Tuning a minibinder against a DUF2089 family protein from Alistipes

The surface that the binder covered on this DUF2089 family protein from Alistipes sp. was mostly helical. It comprised a nonpolar patch rich in leucine and methionine, a short serine-glycine-serine loop, and a helix bearing both charged and nonpolar side chains. The 64-residue minibinder lay against it with two helices. All structures and binding outcomes here were computed predictions, not measurements.

Target sequence: MATKKLPKVCPSCGGVLNVHMMHCTGCETTIEGDYVLPTLMRLSEEDQKFVYDFMMCSGSLKALAQKMGLSYPSVRNRLDELIDELGRLG

Starting binder: EDEFFESLAKLALKNARKRLKKAEKALEKSDDGDKEDLEEEAEQAKDDITMILKLGKALGIDIS

Predicted starting complex, target first:
């Protein structure tokens, strides 16, 4: 399997997952440890992209809405929902 | 990585505050029919500032 989406929560208990092992695809190096995922990375890939795009638009919801082809209220509501989700994760 | 996003968020906040100040300054000079458009721009900039601050707080980063 080339790439799978990173699991972010324990499927057994719903707890926060840390990264224990990383593997270099170029030289077979394995790095072991206990690495905490940053809060932003705990979001789905779609939500990460949304946050990134918002910041790349200099925090302009109007510009982001234009880029996404969505209405201003739709984009604002999605950001509100994302912020609420982040509050529950953190 | 948090430092990269924190820098982007601070820049976004700075730019949103600049947009608000520019709109408010233009409102002080406006005597014509574009006043409603300028008021909308100011409200959107205030909304953007609020959302940036909420997002930063939720991510645990200092962008004030």
């Amino acid at each position: 399997m080339a790439t799978k989406k990173l699991p972010k929560v324990c499927p057994s208990c719903g707890g926060v997952l840390n990264v224990h092992m990383m593997h270099c695809t170029g030289c077979e190096t394995t790095i072991e440890g206990d690495y905490v995922l940053p809060t932003l990375m705990r979001l789905s890939e779609e939500d990460q992209k949304f946050v990134y795009d918002f910041m790349m638009c200099s925090g302009s919801l109007k510009a982001l809405a234009q880029k996404m082809g969505l209405s201003y209220p739709s984009v604002r509501n999605r950001l509100d929902e994302l912020i609420d989700e982040l509050g529950r994760l953190g | 990585e948090d430092e990269f996003f924190e820098s982007l968020a601070k820049l976004a906040l700075k730019n949103a505050r600049k947009r608000l100040k520019k709109a408010e300054k233009a409102l002080e000079k406006s005597d014509d029919g574009d006043k409603e458009d300028l008021e909308e721009e100011a409200e959107q900039a205030k909304d953007d500032i609020t959302m940036i601050l909420k997002l930063g707080k939720a991510l645990g980063i200092d962008i004030s």

Each mutant was compared with the parent, the best design up to that point, and replaced it only if predicted to bind better. Mutations always refer to the binder.

The first mutant combined Phe5 to Met, Ile52 to Thr and Ile61 to Leu, and the model indicated essentially unaltered binding. In the first helix, Met5 kept the target's Leu40 and Met55 while trading Val51 for Tyr52. In the second, the smaller Thr52 only grazed the target's Phe54 and Gly59, where isoleucine had rested. Loop position 61 had no lasting contact either way.

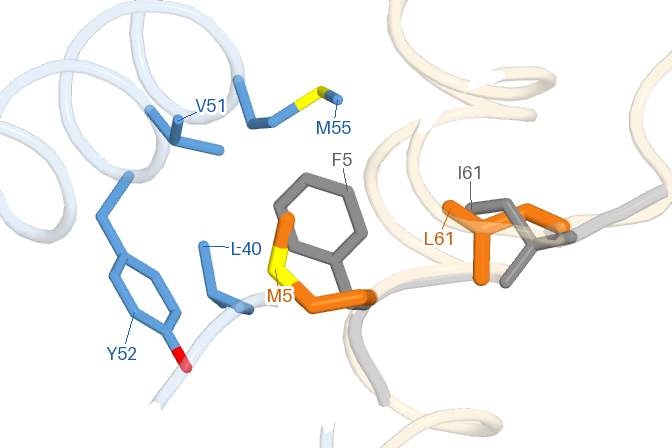
Phe5 to Met and Ile61 to Leu with target Leu40, Val51, Tyr52 and Met55; old side chains are gray, new ones orange and target residues blue. Dashes in these pictures mark polar contacts in a single prediction; the text counts only contacts that most of the models share.

The binder carrying Glu1 to Met was predicted to outperform the parent, and replaced it. Neither residue at this loose end touched the target steadily, so direct contact did not explain the gain. Elsewhere, the binder's Arg19 added a hydrogen bond to the backbone of target Gly59, while its Asp47 lost packing against target Arg76.

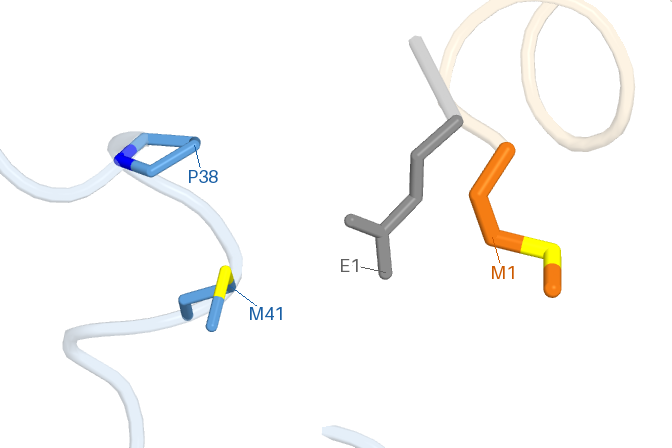
Glu1 to Met, with target Pro38 and Met41.

Adding Phe5 to Met, Ala9 to Gly and Ala12 to Val was expected to make binding little different. Met5 and Gly9 only brushed the target's Met55, but the larger Val12 reached it while staying against target Ser58. Gains and losses along the first helix may have cancelled.

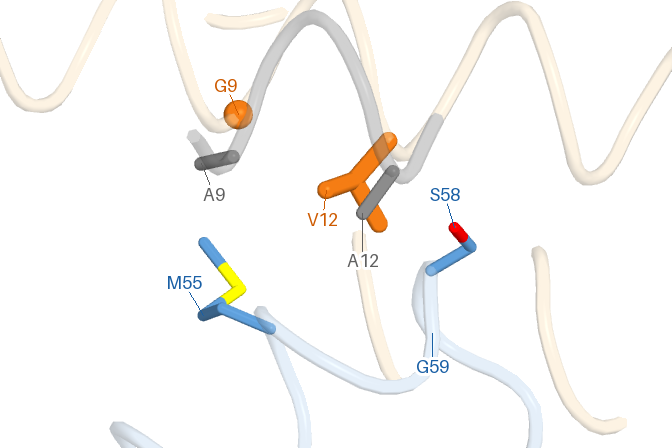
Ala12 to Val and Ala9 to Gly, with target Met55, Ser58 and Gly59.

For Phe5 to Met alone, the model expected binding to hold. Methionine kept the target's Val51 and exchanged Met55 for Leu40, while the binder's Leu8 picked up Met55. This patch seemed to accept a flexible nonpolar chain as readily as an aromatic ring.

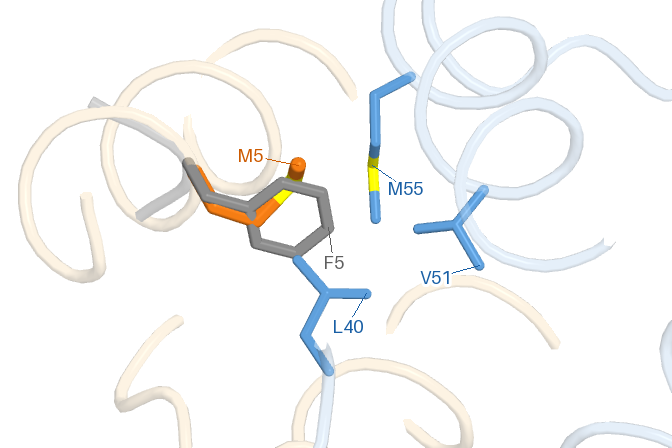
Phe5 to Met, with target Leu40, Val51 and Met55.

The predicted effect of Leu11 to Asn, Asn15 to Asp and Lys54 to Arg was favorable, and this mutant became the parent. Like lysine, Arg54 lay against the target's Ile83, but it also formed salt bridges with Asp80 and Asp84. Arginine's broad, charged tip is well suited to bridging acids one helical turn apart. Asp15 hydrogen-bonded to target Ser58, which the parent's asparagine had simply touched, and position 11 stayed clear of the target. The new polar bonds plausibly helped, though no mutation was isolated.

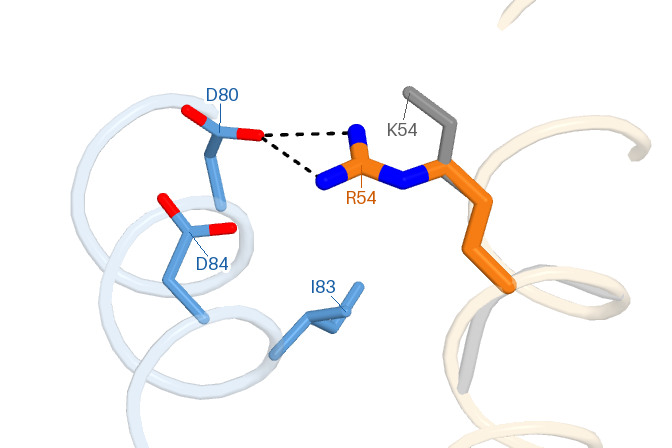
Lys54 to Arg, with target Asp80, Ile83 and Asp84.

According to the prediction, Met1 to Asp, Ala9 to Gly and Lys35 to Arg made the binder worse at holding the target. Positions 1 and 35 had no stable contacts before or after. Without alanine's methyl group, Gly9 nearly lost the target's Met55, but an earlier mutant had tolerated that. The return of an acid to position 1 was another possible cause, and the contacts could not decide between them.

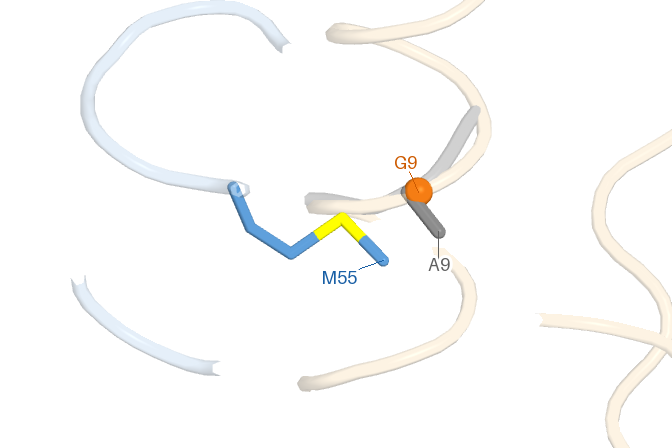
Ala9 to Gly, with target Met55.

For Ala9 to Phe, Ala12 to Ser and Arg19 to Tyr, the model indicated impaired binding. Phe9 still met the target's Met55, and Ser12 added a hydrogen bond to that residue's backbone. Tyr19, however, gave up arginine's hydrogen bonds to the backbone of target Ser58 and Gly59 and its contact with Ser60. The binder's Asp48 also lost its bond to the backbone of target Leu61, suggesting a looser grip on the whole loop.

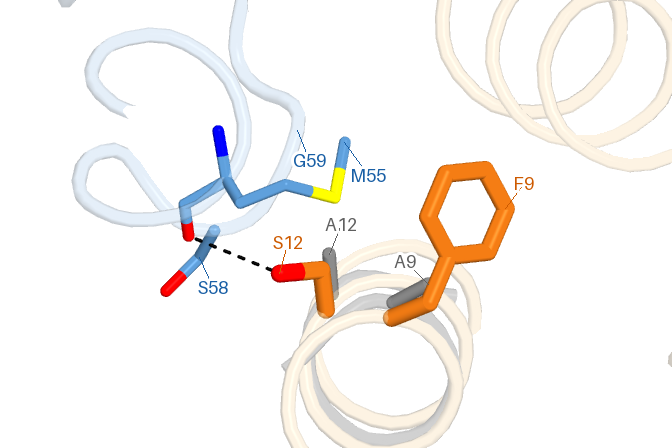
Ala12 to Ser and Ala9 to Phe, with target Met55, Ser58 and Gly59.

Phe5 to Met, tried on the current parent, was predicted to match it. Methionine settled against the target's Leu40 instead of Val51 and Met55. The binder's Phe4 reached target Tyr52 and its Leu8 reached Met55, so neighbors may have compensated.

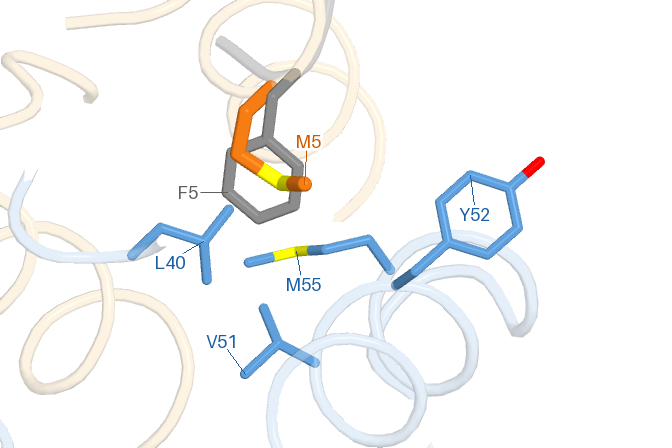
Phe5 to Met, with target Leu40, Val51, Tyr52 and Met55.

Introducing Met1 to Leu, Arg19 to Thr and Asp48 to Val was expected to make binding much weaker. Position 1 remained free, and the short Thr19 no longer engaged the target's loop. Val48, in the second helix, kept target Gly59 but lost Ser60 and the hydrogen bond to the Leu61 backbone, which a hydrocarbon side chain cannot make. Losing polar anchors from both helices probably explained the large drop.

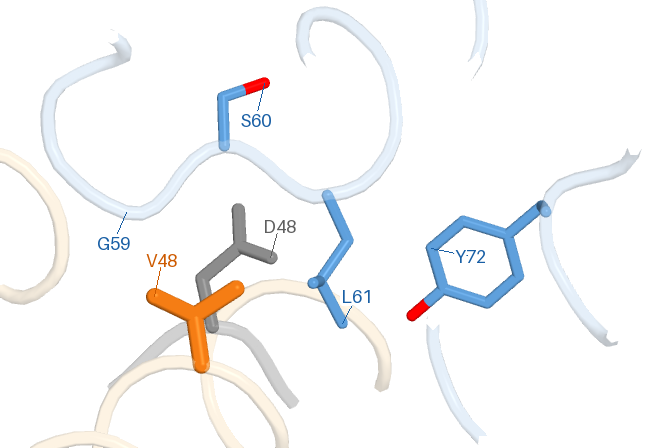
Asp48 to Val, with target Gly59, Ser60, Leu61 and Tyr72.

With Leu8 to Ile, Arg19 to Leu and Gln44 to Met, the model expected binding to fall. Position 8 shifted from the target's Tyr52 and Met56 to Met55, and Met44 kept target Tyr72 while adding Lys62. Leu19 lost arginine's hold on the loop, and the binder's Asp15 lost its bond to target Ser58. The extra nonpolar contact apparently could not replace those hydrogen bonds.

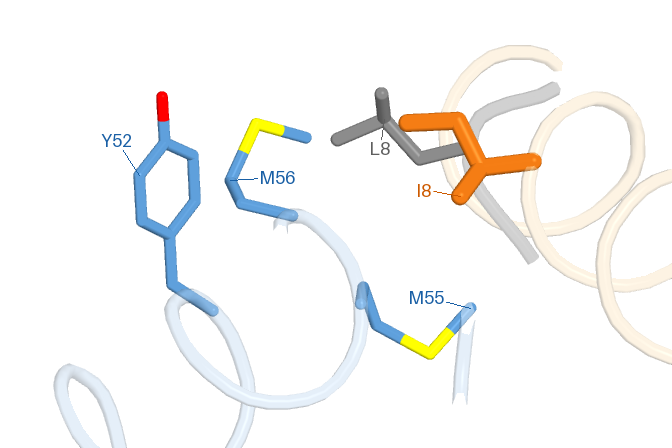
Leu8 to Ile, with target Tyr52, Met55 and Met56.

Arg19 to Ile, by itself, had an unfavorable predicted effect. Isoleucine made no lasting contact where arginine had engaged the target's Ser58, Gly59 and Ser60. This mutant isolated position 19, and suggested that the loop's exposed carbonyl oxygens called for a long hydrogen-bond donor.

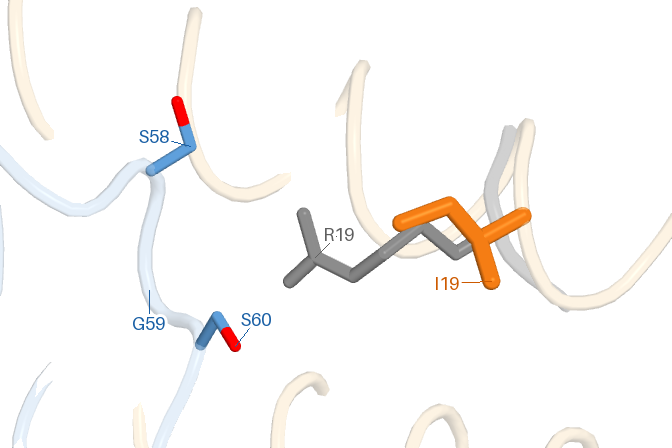
Arg19 to Ile, with target Ser58, Gly59 and Ser60.

By the model's account, Ala16 to Glu left the binder worse at holding the target. Alanine had grazed the target's Ser58, and glutamate merely skimmed Ser58 through Ser60. Meanwhile, the binder's Asp15 lost its bond to Ser58 and its Ala9 left target Met55. A larger, acidic side chain close to backbone oxygens may have unsettled the first helix.

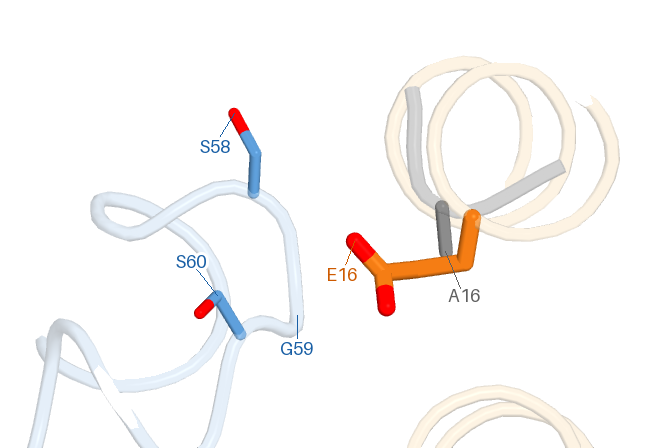
Ala16 to Glu, with target Ser58, Gly59 and Ser60.

The model indicated severely impaired binding for Ala12 to Leu, Asp48 to Asn and Ala58 to Ser. Asn48 still bonded to the backbone of target Leu61 and added that of Gly59, but no longer lay against Gly59 and Ser60. The polar Ser58 of the binder hardly met target Leu86, where alanine had sat. Leu12 reached target Met55, while the binder's Leu8 left target Tyr52 and Met56. Disturbed packing may have outweighed the added bond, but the blame could not be apportioned.

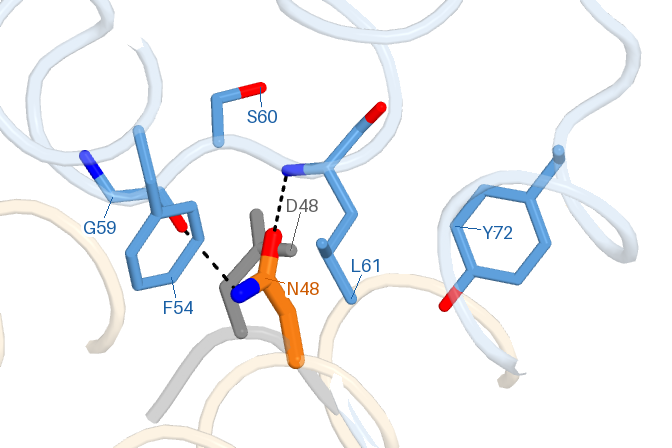
Asp48 to Asn, with target Phe54, Gly59, Ser60, Leu61 and Tyr72.

The binder carrying Met1 to Ser, Lys35 to Arg and Ile61 to Leu was predicted to outperform the parent, and all three mutations were carried forward. None of these positions contacted the target steadily before or after, leaving the gain unexplained. An effect on the binder's own fold was one possibility.

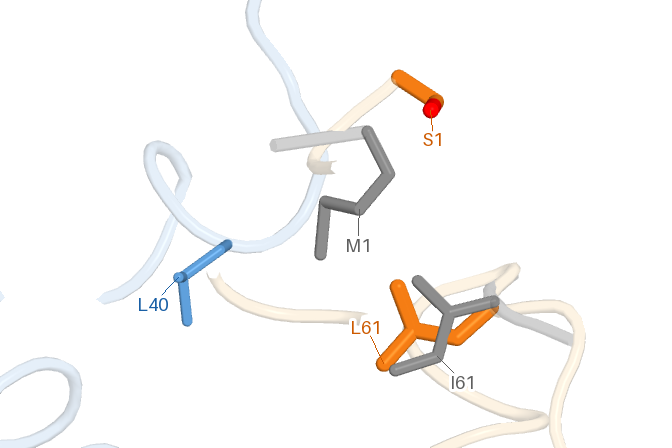
Met1 to Ser and Ile61 to Leu, with target Leu40.

Adding Arg19 to Gln, Arg54 to Ile and Leu59 to Gln was expected to weaken binding greatly. Gln19, although a hydrogen-bond donor, failed to engage the loop. Ile54 kept the target's Ile83 but forfeited the salt bridges with Asp80 and Asp84. Gln59 put a polar amide against target Leu40 and lost Thr39 and Leu86. Each change plausibly contributed.

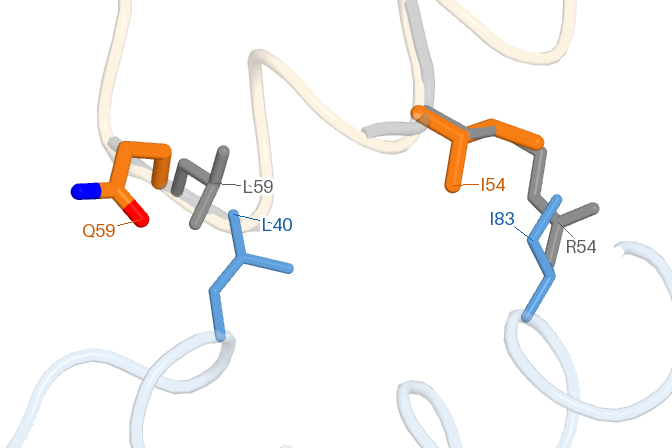
Leu59 to Gln and Arg54 to Ile, with target Leu40 and Ile83 and the old binder laid onto the new pose.

For Met51 to Tyr, Ile52 to Ser and Leu59 to Val, the model expected binding to fall steeply. Tyr51 retained methionine's partners, the target's Arg76, Leu79 and Asp80. Ser52, though, lost target Phe54 and Gly59, and Val59 left Thr39 and Leu40 and scarcely reached Leu86. The binder shifted on the target, perhaps because its second helix no longer matched the surface.

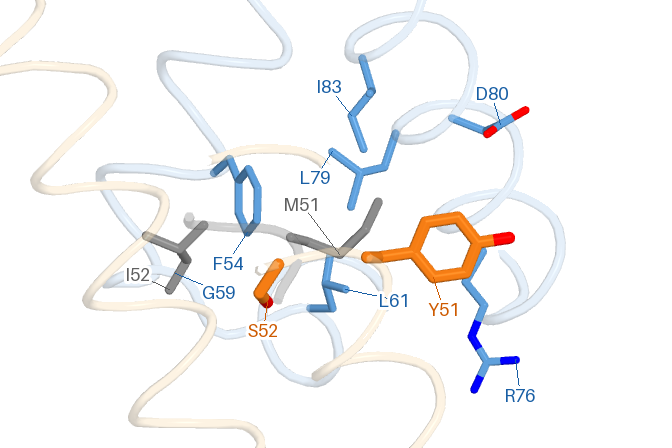
Met51 to Tyr and Ile52 to Ser, with target Phe54, Gly59, Leu61, Arg76, Leu79, Asp80 and Ile83.

The predicted effect of Ala9 to His, Asp15 to Val and Ala16 to Ile was strongly unfavorable. Val15 still touched the target's Ser58 but could not hydrogen-bond to it. His9 stayed on target Met55 and Ile16 pressed against Gly59, while the binder's Phe5 lost target Val51 and Met55. Bulk in place of the alanines may have pushed the first helix out of position.

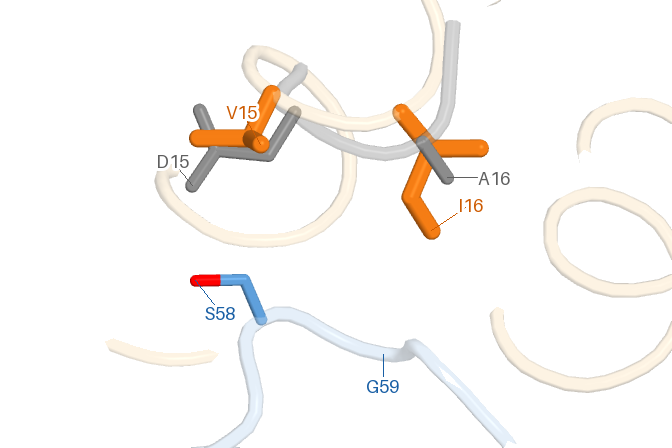
Asp15 to Val and Ala16 to Ile, with target Ser58 and Gly59.

According to the prediction, Ile52 to Met made the binder about as good as the parent at holding the target. Methionine kept the target's Phe54 and exchanged Gly59 for Met55. A nonpolar chain of similar size seemed to serve equally well.

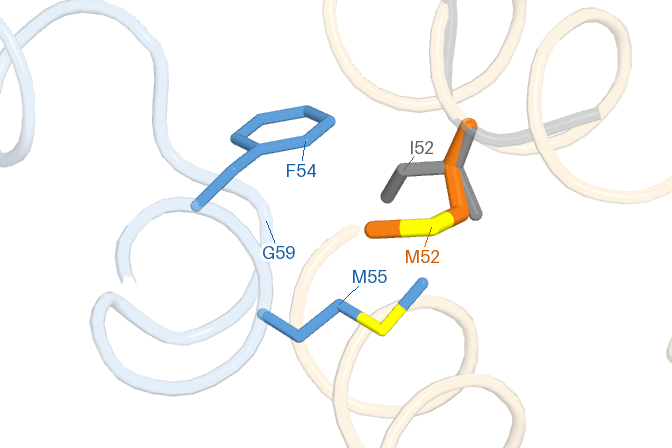
Ile52 to Met, with target Phe54, Met55 and Gly59.

The best design overall carried Glu1 to Ser, Leu11 to Asn, Asn15 to Asp, Lys35 to Arg, Lys54 to Arg and Ile61 to Leu. It was predicted to bind far better than the starting binder, with a confidently modelled interface.

Final binder: SDEFFESLAKNALKDARKRLKKAEKALEKSDDGDREDLEEEAEQAKDDITMILRLGKALGLDIS

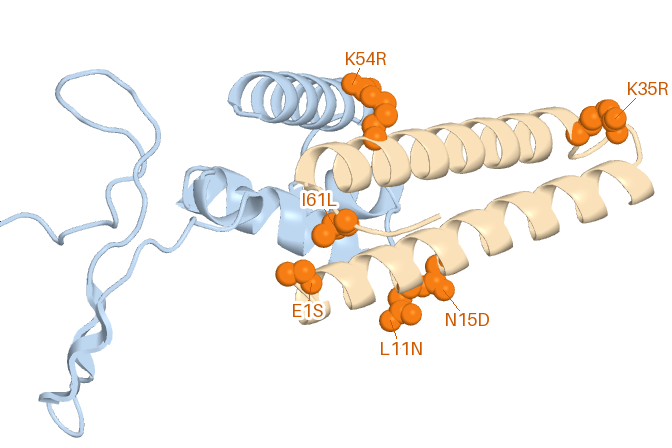
The final complex, with the target pale blue, the binder pale orange and side chains that differ from the start as orange spheres.

Against the target's Ser58 to Leu61 loop, the predictions favored polar anchors: Arg19 donating hydrogen bonds to the backbone, Asp48 accepting one from it, and Asp15 bonding to the serine. Every mutant lacking Arg19 had weaker predicted binding. On the target's charged helix, they favored Arg54 facing Asp80 and Asp84, although it was never tested alone. The binder's Asp47, paired with target Tyr72 and Arg76, was retained but never varied.

Against the nonpolar surface, including target Leu40, Phe54, Met55, Leu79, Ile83 and Leu86, the favored design placed hydrophobic side chains at binder positions 5, 8, 51, 52, 55 and 59, and alanine at 9, 12, 16 and 58. Methionine was an even exchange at 5 and 52. The predictions argued most directly against replacing Arg19 or putting glutamate at 16. On the evidence of combined mutations, they also discouraged losing the acids at 15 and 48, removing the charge at 54, adding large side chains at 9 and 12, and making 59 smaller or polar. Positions away from the interface also affected predicted binding, with methionine or serine preferred to an acid at position 1, for reasons the contacts did not reveal.